# Reading the interface between a nanobody and a CPCC domain

Our target was a bacterial cysteine-rich CPCC domain-containing protein, or possibly one domain of it. The site spanned short strands, a glycine-rich loop and a helical stretch.

The target sequence was: MSGARCPCCGFRTLGERGAFEICPVCFWQDDGQDESDLESVRGGPNGELSLLQARLNFTAFGACAKRLVPHVRRPLDDER

The binder, a nanobody numbered sequentially along its chain, started as: QVQLQESGGGLVQPGSSLRLSCAASGFTFDDYRMHWVRQAPGKGPEWVSSISASGGKTNYATSVKGRFSISRDNPSKTLYLQMNSLRPEDSAVYYCARELFPDIYGLPGLIAYRGQGTQVTVSS

Predicted structure:
């Protein structure tokens, strides 16, 4: 099964980039941020998070934000 | 079941104003931060504005700041977007959107629900 990779966690959890889909593995809501605006805080669906901070959070505790840890799941085999 | 119905779109000239409305039902409107999101043909969705559950805190995308004003009327369960000084690049389908979780200080805003949208077309 093919899909787009979440820019936060890297797993293949999105149907397409930039469509405001919520990644089930890290709970980043994909507003289209990428390497070109990694440090920007857009203030929209991800609130005060930049993509850079979300990636650091995922590495540290498994979700894009600490309060979202109870809501995430491990990636499926076909999402790796 | 969450229902959101946008209205107030139309065809207008550059520099005009429009006021969009969004009627909400099926949830406790007063508990949720609300958003406006827009999508132009061939583009991904773009976040426009948000307003806290109480109405006391508003945020805007830089592209609309100073021209658009978000408001809500909790008794009537209605969200509004006043759009002034409209430009051709504001042309899009505008969606009213609710967050996934109730408005909890410090929690990221996660947009989960949208209405059918209302078309705004600004043409010279």
């Amino acid at each position: 099964m093919s899909g787009a990779r979440c820019p936060c966690c890297g797993f293949r959890t999105l149907g397409e980039r930039g469509a405001f889909e919520i990644c089930p593995v890290c709970f980043w809501q994909d507003d289209g941020q990428d390497e070109s605006d990694l440090e920007s805080v857009r203030g929209g669906p991800n609130g005060e998070l930049s993509l850079l901070q979300a990636r650091l959070n995922f590495t540290a505790f498994g979700a894009c934000a600490k309060r979202l840890v109870p809501h995430v799941r491990r990636p499926l085999d076909d999402e790796r | 079941q969450v229902q959101l119905q946008e209205s107030g779109g139309g065809l207008v000239q550059p520099g005009s104003s429009l006021r969009l409305s969004c009627a909400a039902s099926g949830f406790t409107f007063d508990d949720y931060r609300m958003h406006w999101v827009r999508q132009a043909p061939g583009k991904g969705p773009e976040w426009v504005s948000s307003i806290s559950a109480s109405g006391g805190k508003t945020n805007y995308a830089t592209s609309v700041k100073g021209r658009f004003s978000i408001s809500r009327d909790n008794p009537s369960k209605t969200l509004y977007l006043q759009m002034n000084s409209l430009r051709p690049e504001d042309s899009a389908v505008y969606y009213c959107a609710r967050e996934l979780f109730p408005d909890i200080y410090g929690l990221p805003g996660l947009i989960a629900y949208r209405g059918q949208g209302t078309q705004v077309t600004v043409s010279s």

Every structure and binding effect here came from calculation, with nothing measured.

At the start, the binder's framework residues Val37 and Pro45 lay against target Phe20, and its Trp47 covered the target loop from Gly43 to Pro45. The third binding loop, CDR3, supplied the other main contacts. Each variant was built on, and compared with, the best design so far, which we will call the current lead.

## L110Y

We begin in CDR3, where Leu110, resting on target Phe27 and Leu68, became tyrosine. Predicted affinity fell sharply, and the starting design remained the current lead. The variant could not be placed reliably, perhaps because a large, rigid ring did not fit there.

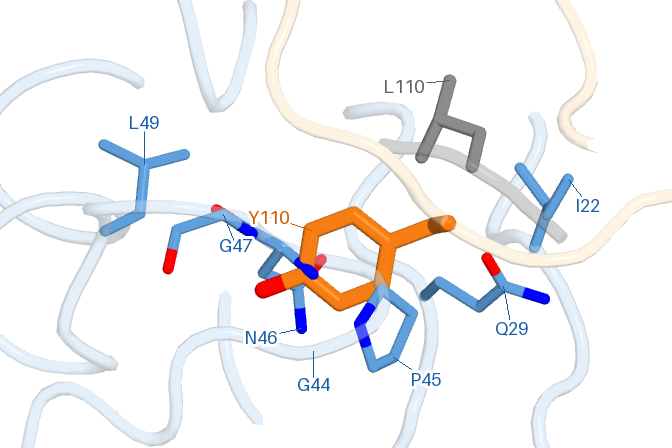
L110Y laid onto the earlier pose near target Ile22, Gln29 and Pro45, with the old side chain gray, the new one orange and target residues blue. Here and below, any dashes link polar atoms that lie close in one sampled model; the discussion ignores those that don't recur across predictions.

## F101W

Phe101, also in CDR3, touched target Leu68 and His71 and was enlarged to tryptophan. The calculation strongly disfavored this substitution, and it was dropped. No dependable binding geometry emerged; the double ring may have been too bulky beside the helix.

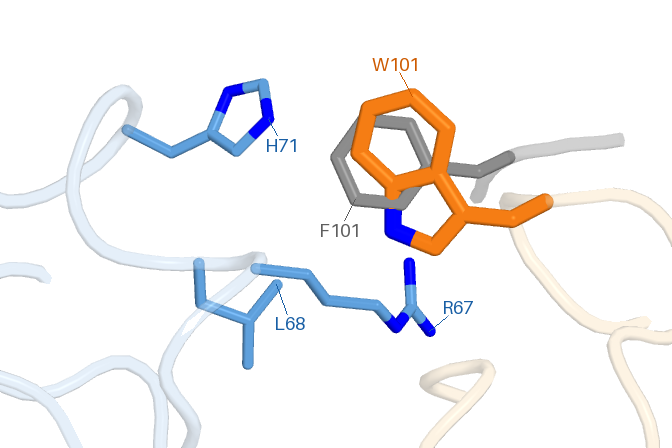
F101W beside target Arg67, Leu68 and His71.

## I111Q

Glutamine replaced CDR3's Ile111, which sat against target Phe20 and Pro45 and made a backbone hydrogen bond to Gln29. The variant was predicted to bind far more weakly and was set aside. Its placement was uncertain, but a polar amide would plausibly be a poor partner for those nonpolar rings.

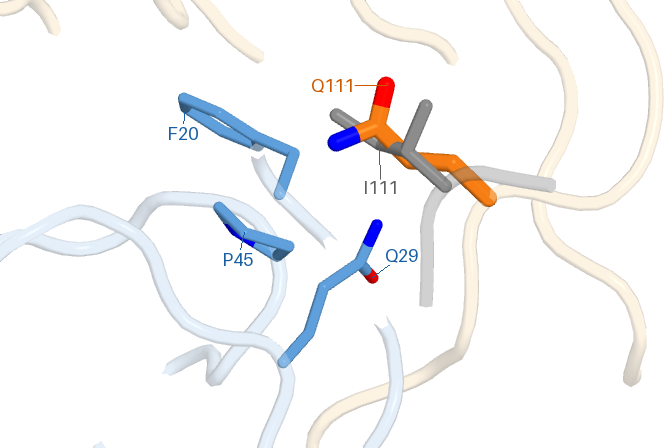
I111Q with target Phe20, Gln29 and Pro45.

## H35Y

Over in CDR1, His35 only grazed target Gly44 before it became tyrosine. Predicted affinity fell, so histidine stayed. Without a trustworthy model of the complex, we can only suspect that the longer side chain crowded the target loop.

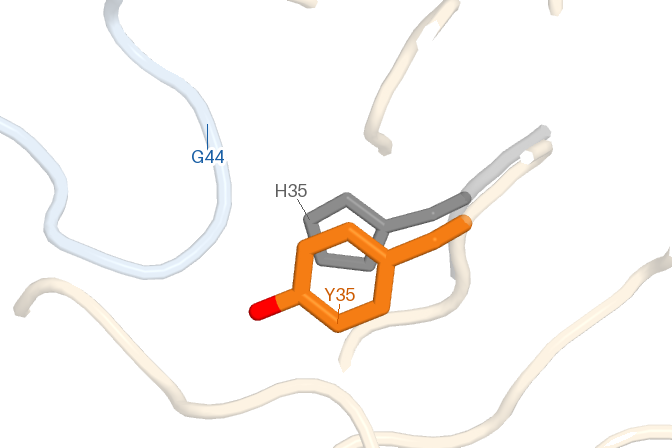
H35Y next to target Gly44.

## L110R

Arginine took the place of binder Leu110, the neighbor of target Phe27 and Leu68. This variant was predicted to bind more tightly and became the current lead. Arg110 lay along target Ile22, Phe27 and Gln29, hydrogen bonding to Asn46 and to the backbone of Phe27 and Pro45. Binder Leu100 also gained contact with Phe27. A flexible chain could apparently cover nonpolar surface while delivering its charged tip to polar partners.

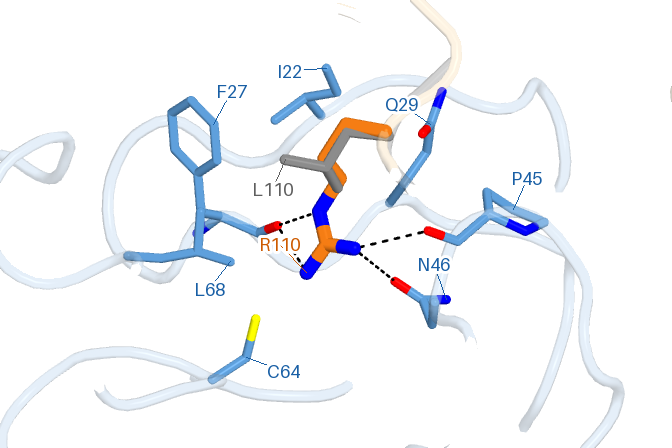
L110R among target Ile22, Phe27, Gln29, Pro45 and Asn46.

## D30S

Asp30 in CDR1, which had no lasting contact with the target, became serine. Predicted affinity was essentially unchanged, and aspartate was retained. Serine made no steady contact either, and binder Leu107 lost its hold on target Arg67 at no evident cost.

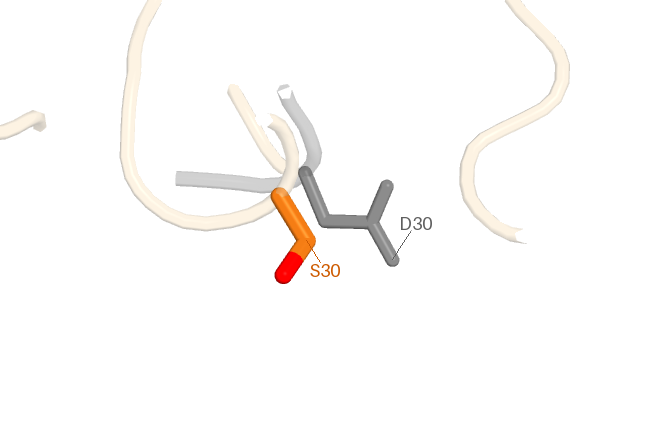
D30S, with no target residue near enough to draw.

## I111V

Binder Ile111, lying against target Phe20 and Pro45, was shortened to valine. The substitution was predicted to destabilize the complex greatly and was not kept. Valine preserved the backbone hydrogen bond to target Gln29 and the contact with Pro45, but no longer reached Phe20. That suggests how much can depend on a single carbon.

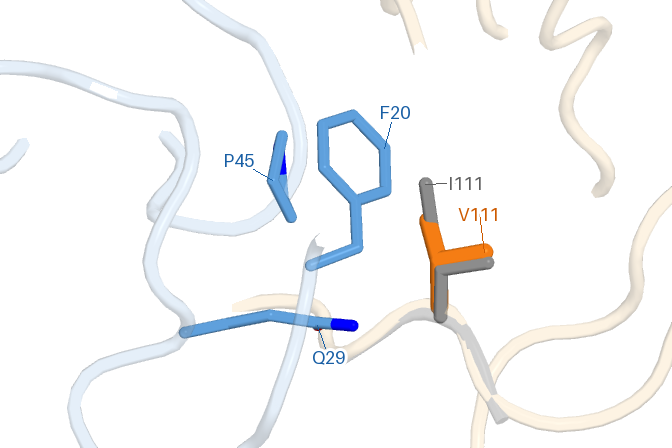
I111V facing target Phe20, Gln29 and Pro45.

## I111L

What about the same atoms, differently branched? Leucine replaced binder Ile111 against target Phe20 and Pro45. The calculation disfavored it, and isoleucine stayed. Leucine kept both contacts and the bond to target Gln29, while binder Arg110 lost touch with target Ile22. The altered shape may have disturbed the fit of the neighboring residue.

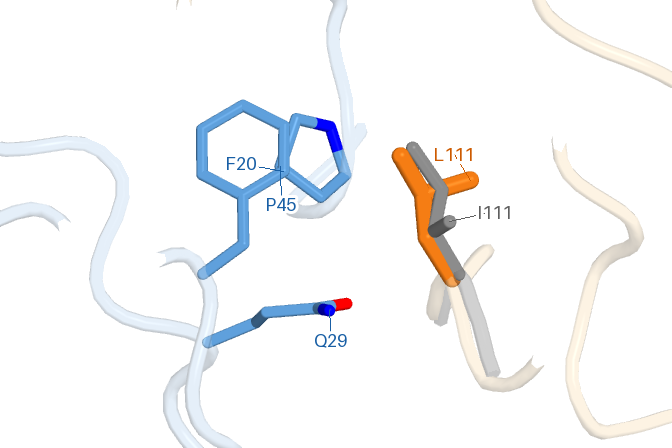
I111L alongside target Phe20, Gln29 and Pro45.

## R110K

Binder Arg110, with its hydrogen bonds and its contacts on target Ile22, Phe27 and Gln29, was exchanged for lysine. Predicted affinity rose, making this the current lead. Lysine still leaned on target Phe27 and bonded to its backbone and to Asn46, but gave up the other interactions. The contacts alone did not explain the gain, though a slimmer tip may have been easier to accommodate.

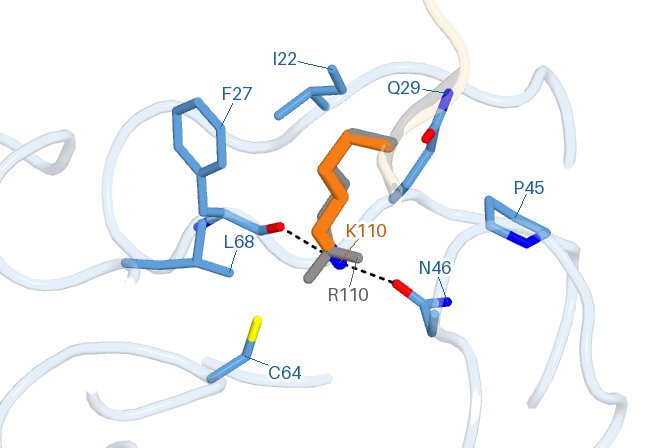
R110K amid target Ile22, Phe27, Gln29 and Asn46.

## L107R

In CDR3, Leu107 rested against target Arg67 in the current lead and was changed to arginine. The calculation showed no real preference, so leucine remained. The new side chain only brushed Arg67, and solvent exposure may have softened any repulsion between the like charges.

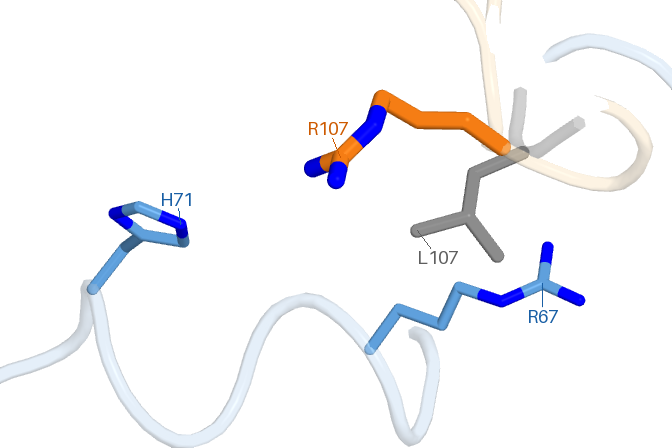
L107R near target Arg67 and His71.

## K110P

Proline replaced binder Lys110, which touched target Phe27 and hydrogen bonded to its backbone and to Asn46. The substitution was predicted to stabilize the complex and was carried into the current lead.

Those hydrogen bonds disappeared, and proline nestled against target Ile22, Phe27 and Leu68. Binder Pro108 gained a contact with target Gly47 and a backbone hydrogen bond to Arg67, while binder Val37 left target Phe20. Because proline restricts the backbone, it may have held CDR3 in a shape that matched the site.

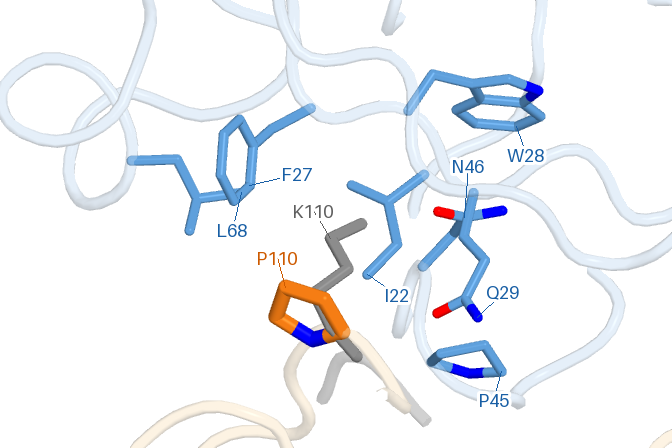
K110P surrounded by target Ile22, Phe27, Asn46 and Leu68.

## I111N

Binder Ile111, still against target Phe20 and Pro45, became asparagine. Predicted affinity fell steeply, and the variant was discarded. At this position only the backbone bond to target Gln29 survived, and binder Pro110 lost target Phe27. Binder Val37 and Phe101 regained target Phe20 and Leu68, respectively, without making up the loss. A short polar side chain probably could not cover this nonpolar patch.

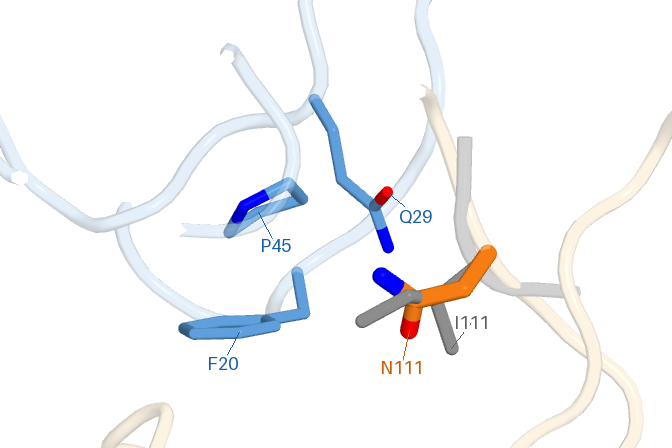
I111N opposite target Phe20, Gln29 and Pro45.

## Y105D

Tyr105 in CDR3, which just skimmed target Arg67, became aspartate. The variant was predicted to bind about as well as the current lead and was not adopted. You might expect a salt bridge, but aspartate also made only glancing contact with Arg67.

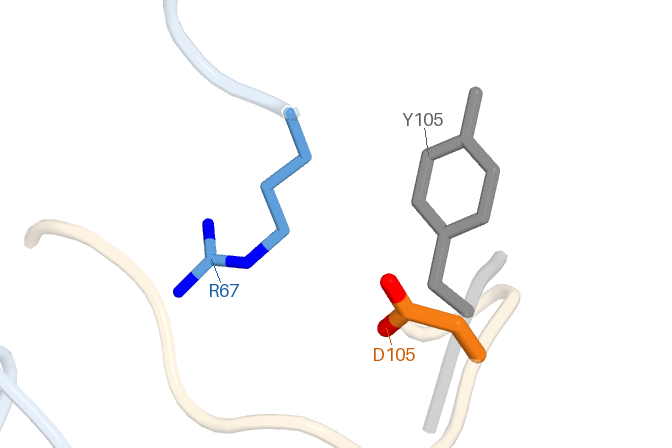
Y105D close to target Arg67.

## F101I

Binder Phe101, by now touching target Phe27 and His71, was changed to isoleucine. This variant was predicted to bind more weakly, so phenylalanine stayed. Isoleucine held on to His71 but missed Phe27, presumably lacking the reach to bridge them.

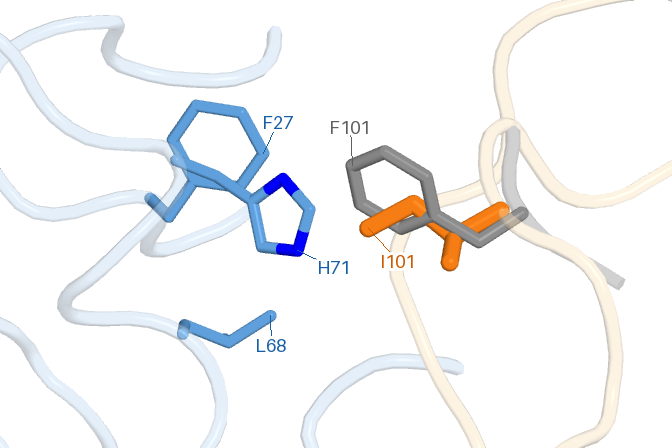
F101I with target Phe27, Leu68 and His71.

## P108G

Glycine replaced CDR3's Pro108, which lay on target Pro45 and Gly47 and made a backbone hydrogen bond to Arg67. Predicted affinity held about level, and the current lead stood.

Glycine kept only the hydrogen bond. Binder Gly109 added its own backbone bond to Arg67, and binder Val37 and Phe101 picked up target Phe20 and Leu68 as binder Ile111 and Pro110 released them. These gains and losses may have cancelled out.

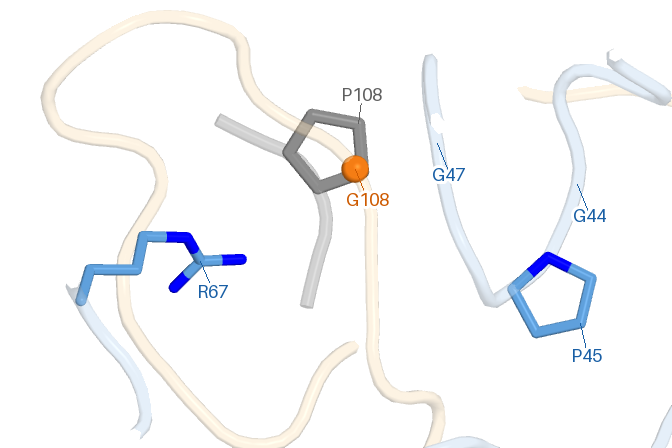
P108G beside target Gly44, Pro45, Gly47 and Arg67.

## P110V

Binder Pro110, seated against target Ile22, Phe27 and Leu68, became valine. The calculation heavily disfavored this variant, and proline was retained. No reliable arrangement of the complex was found. Since valine is also small and nonpolar, proline's advantage probably involved its ring shape and backbone geometry.

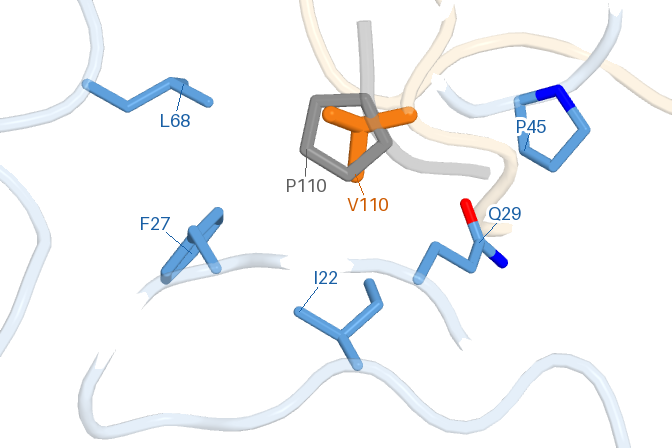
P110V among target Ile22, Phe27 and Leu68.

## S54D

In CDR2, Ser54 made no persistent target contact and was changed to aspartate. The predicted stability of the complex hardly moved, so serine stayed. Aspartate likewise found no partner, and its charge was probably too distant to matter.

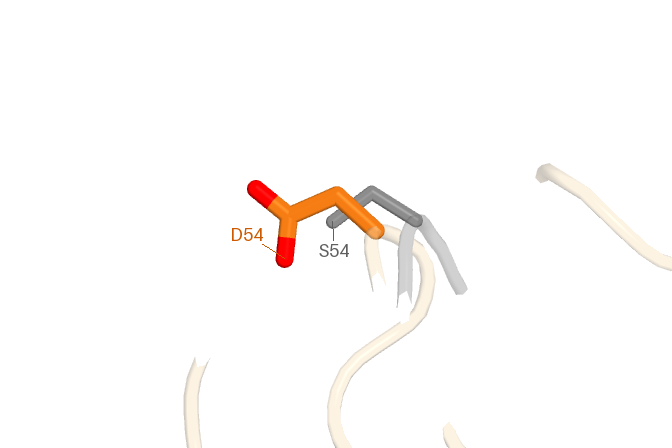
S54D, with no target residue within drawing range.

## Y105Q

Glutamine replaced binder Tyr105 at its light contact with target Arg67. The calculation was indifferent, leaving the current lead in place. Glutamine touched Arg67 just as faintly, and binder Val37 returned to target Phe20 without apparent benefit. Position 105 seemed to be peripheral.

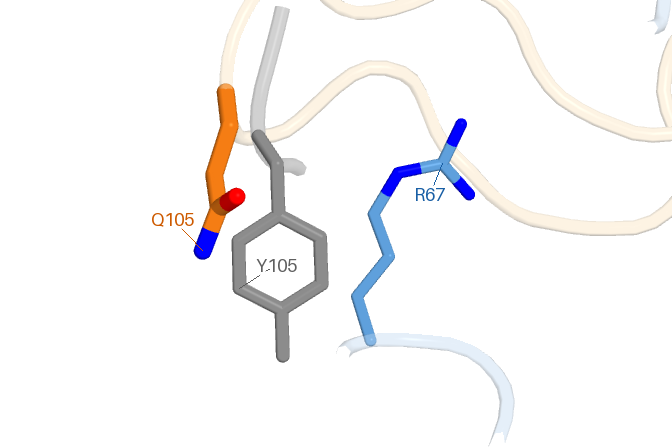
Y105Q next to target Arg67.

## The overall best design and what this target wants

The best design was the K110P variant. It differed from the start only by L110P, reached through arginine and lysine, yet it was predicted to bind far more tightly, with a confidently modelled interface.

Its sequence was: QVQLQESGGGLVQPGSSLRLSCAASGFTFDDYRMHWVRQAPGKGPEWVSSISASGGKTNYATSVKGRFSISRDNPSKTLYLQMNSLRPEDSAVYYCARELFPDIYGLPGPIAYRGQGTQVTVSS

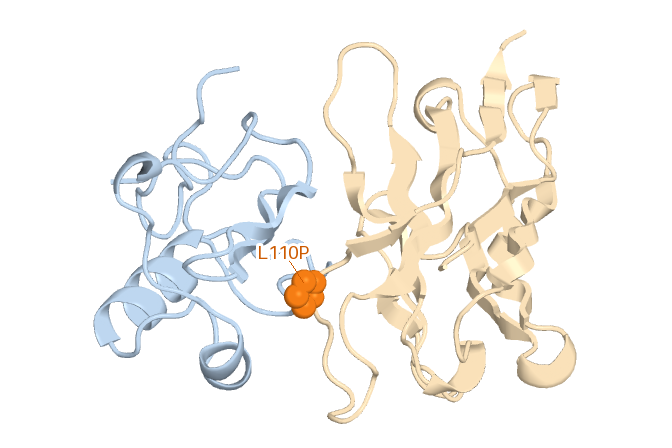
The whole final complex, with the target pale blue, the binder pale orange and the L110P side chain as orange spheres.

So what should we take away? The predictions favored a largely nonpolar interface with closely matched shapes. In the framework, binder Pro45 met target Ala19 and Phe20, and binder Trp47 covered the glycine-rich loop, although neither was varied. In CDR3, Leu100 and Phe101 shared target Phe27, and Phe101 also reached target His71. At binder position 101, phenylalanine was preferred to both tryptophan and isoleucine.

At binder position 110, the calculation favored proline against target Ile22, Phe27 and Leu68, followed by flexible hydrogen bond donors, lysine and then arginine. At 111 it favored isoleucine, with its side chain on target Phe20 and Pro45 and its backbone bonded to Gln29.

The predictions argued against tyrosine or valine at binder position 110, polar, shorter or differently branched residues at 111, and tyrosine at 35. The substitutions tried at 30, 54, 105, 107 and 108 made little difference. For this site, predicted affinity depended most on the fit of binder residues 101, 110 and 111.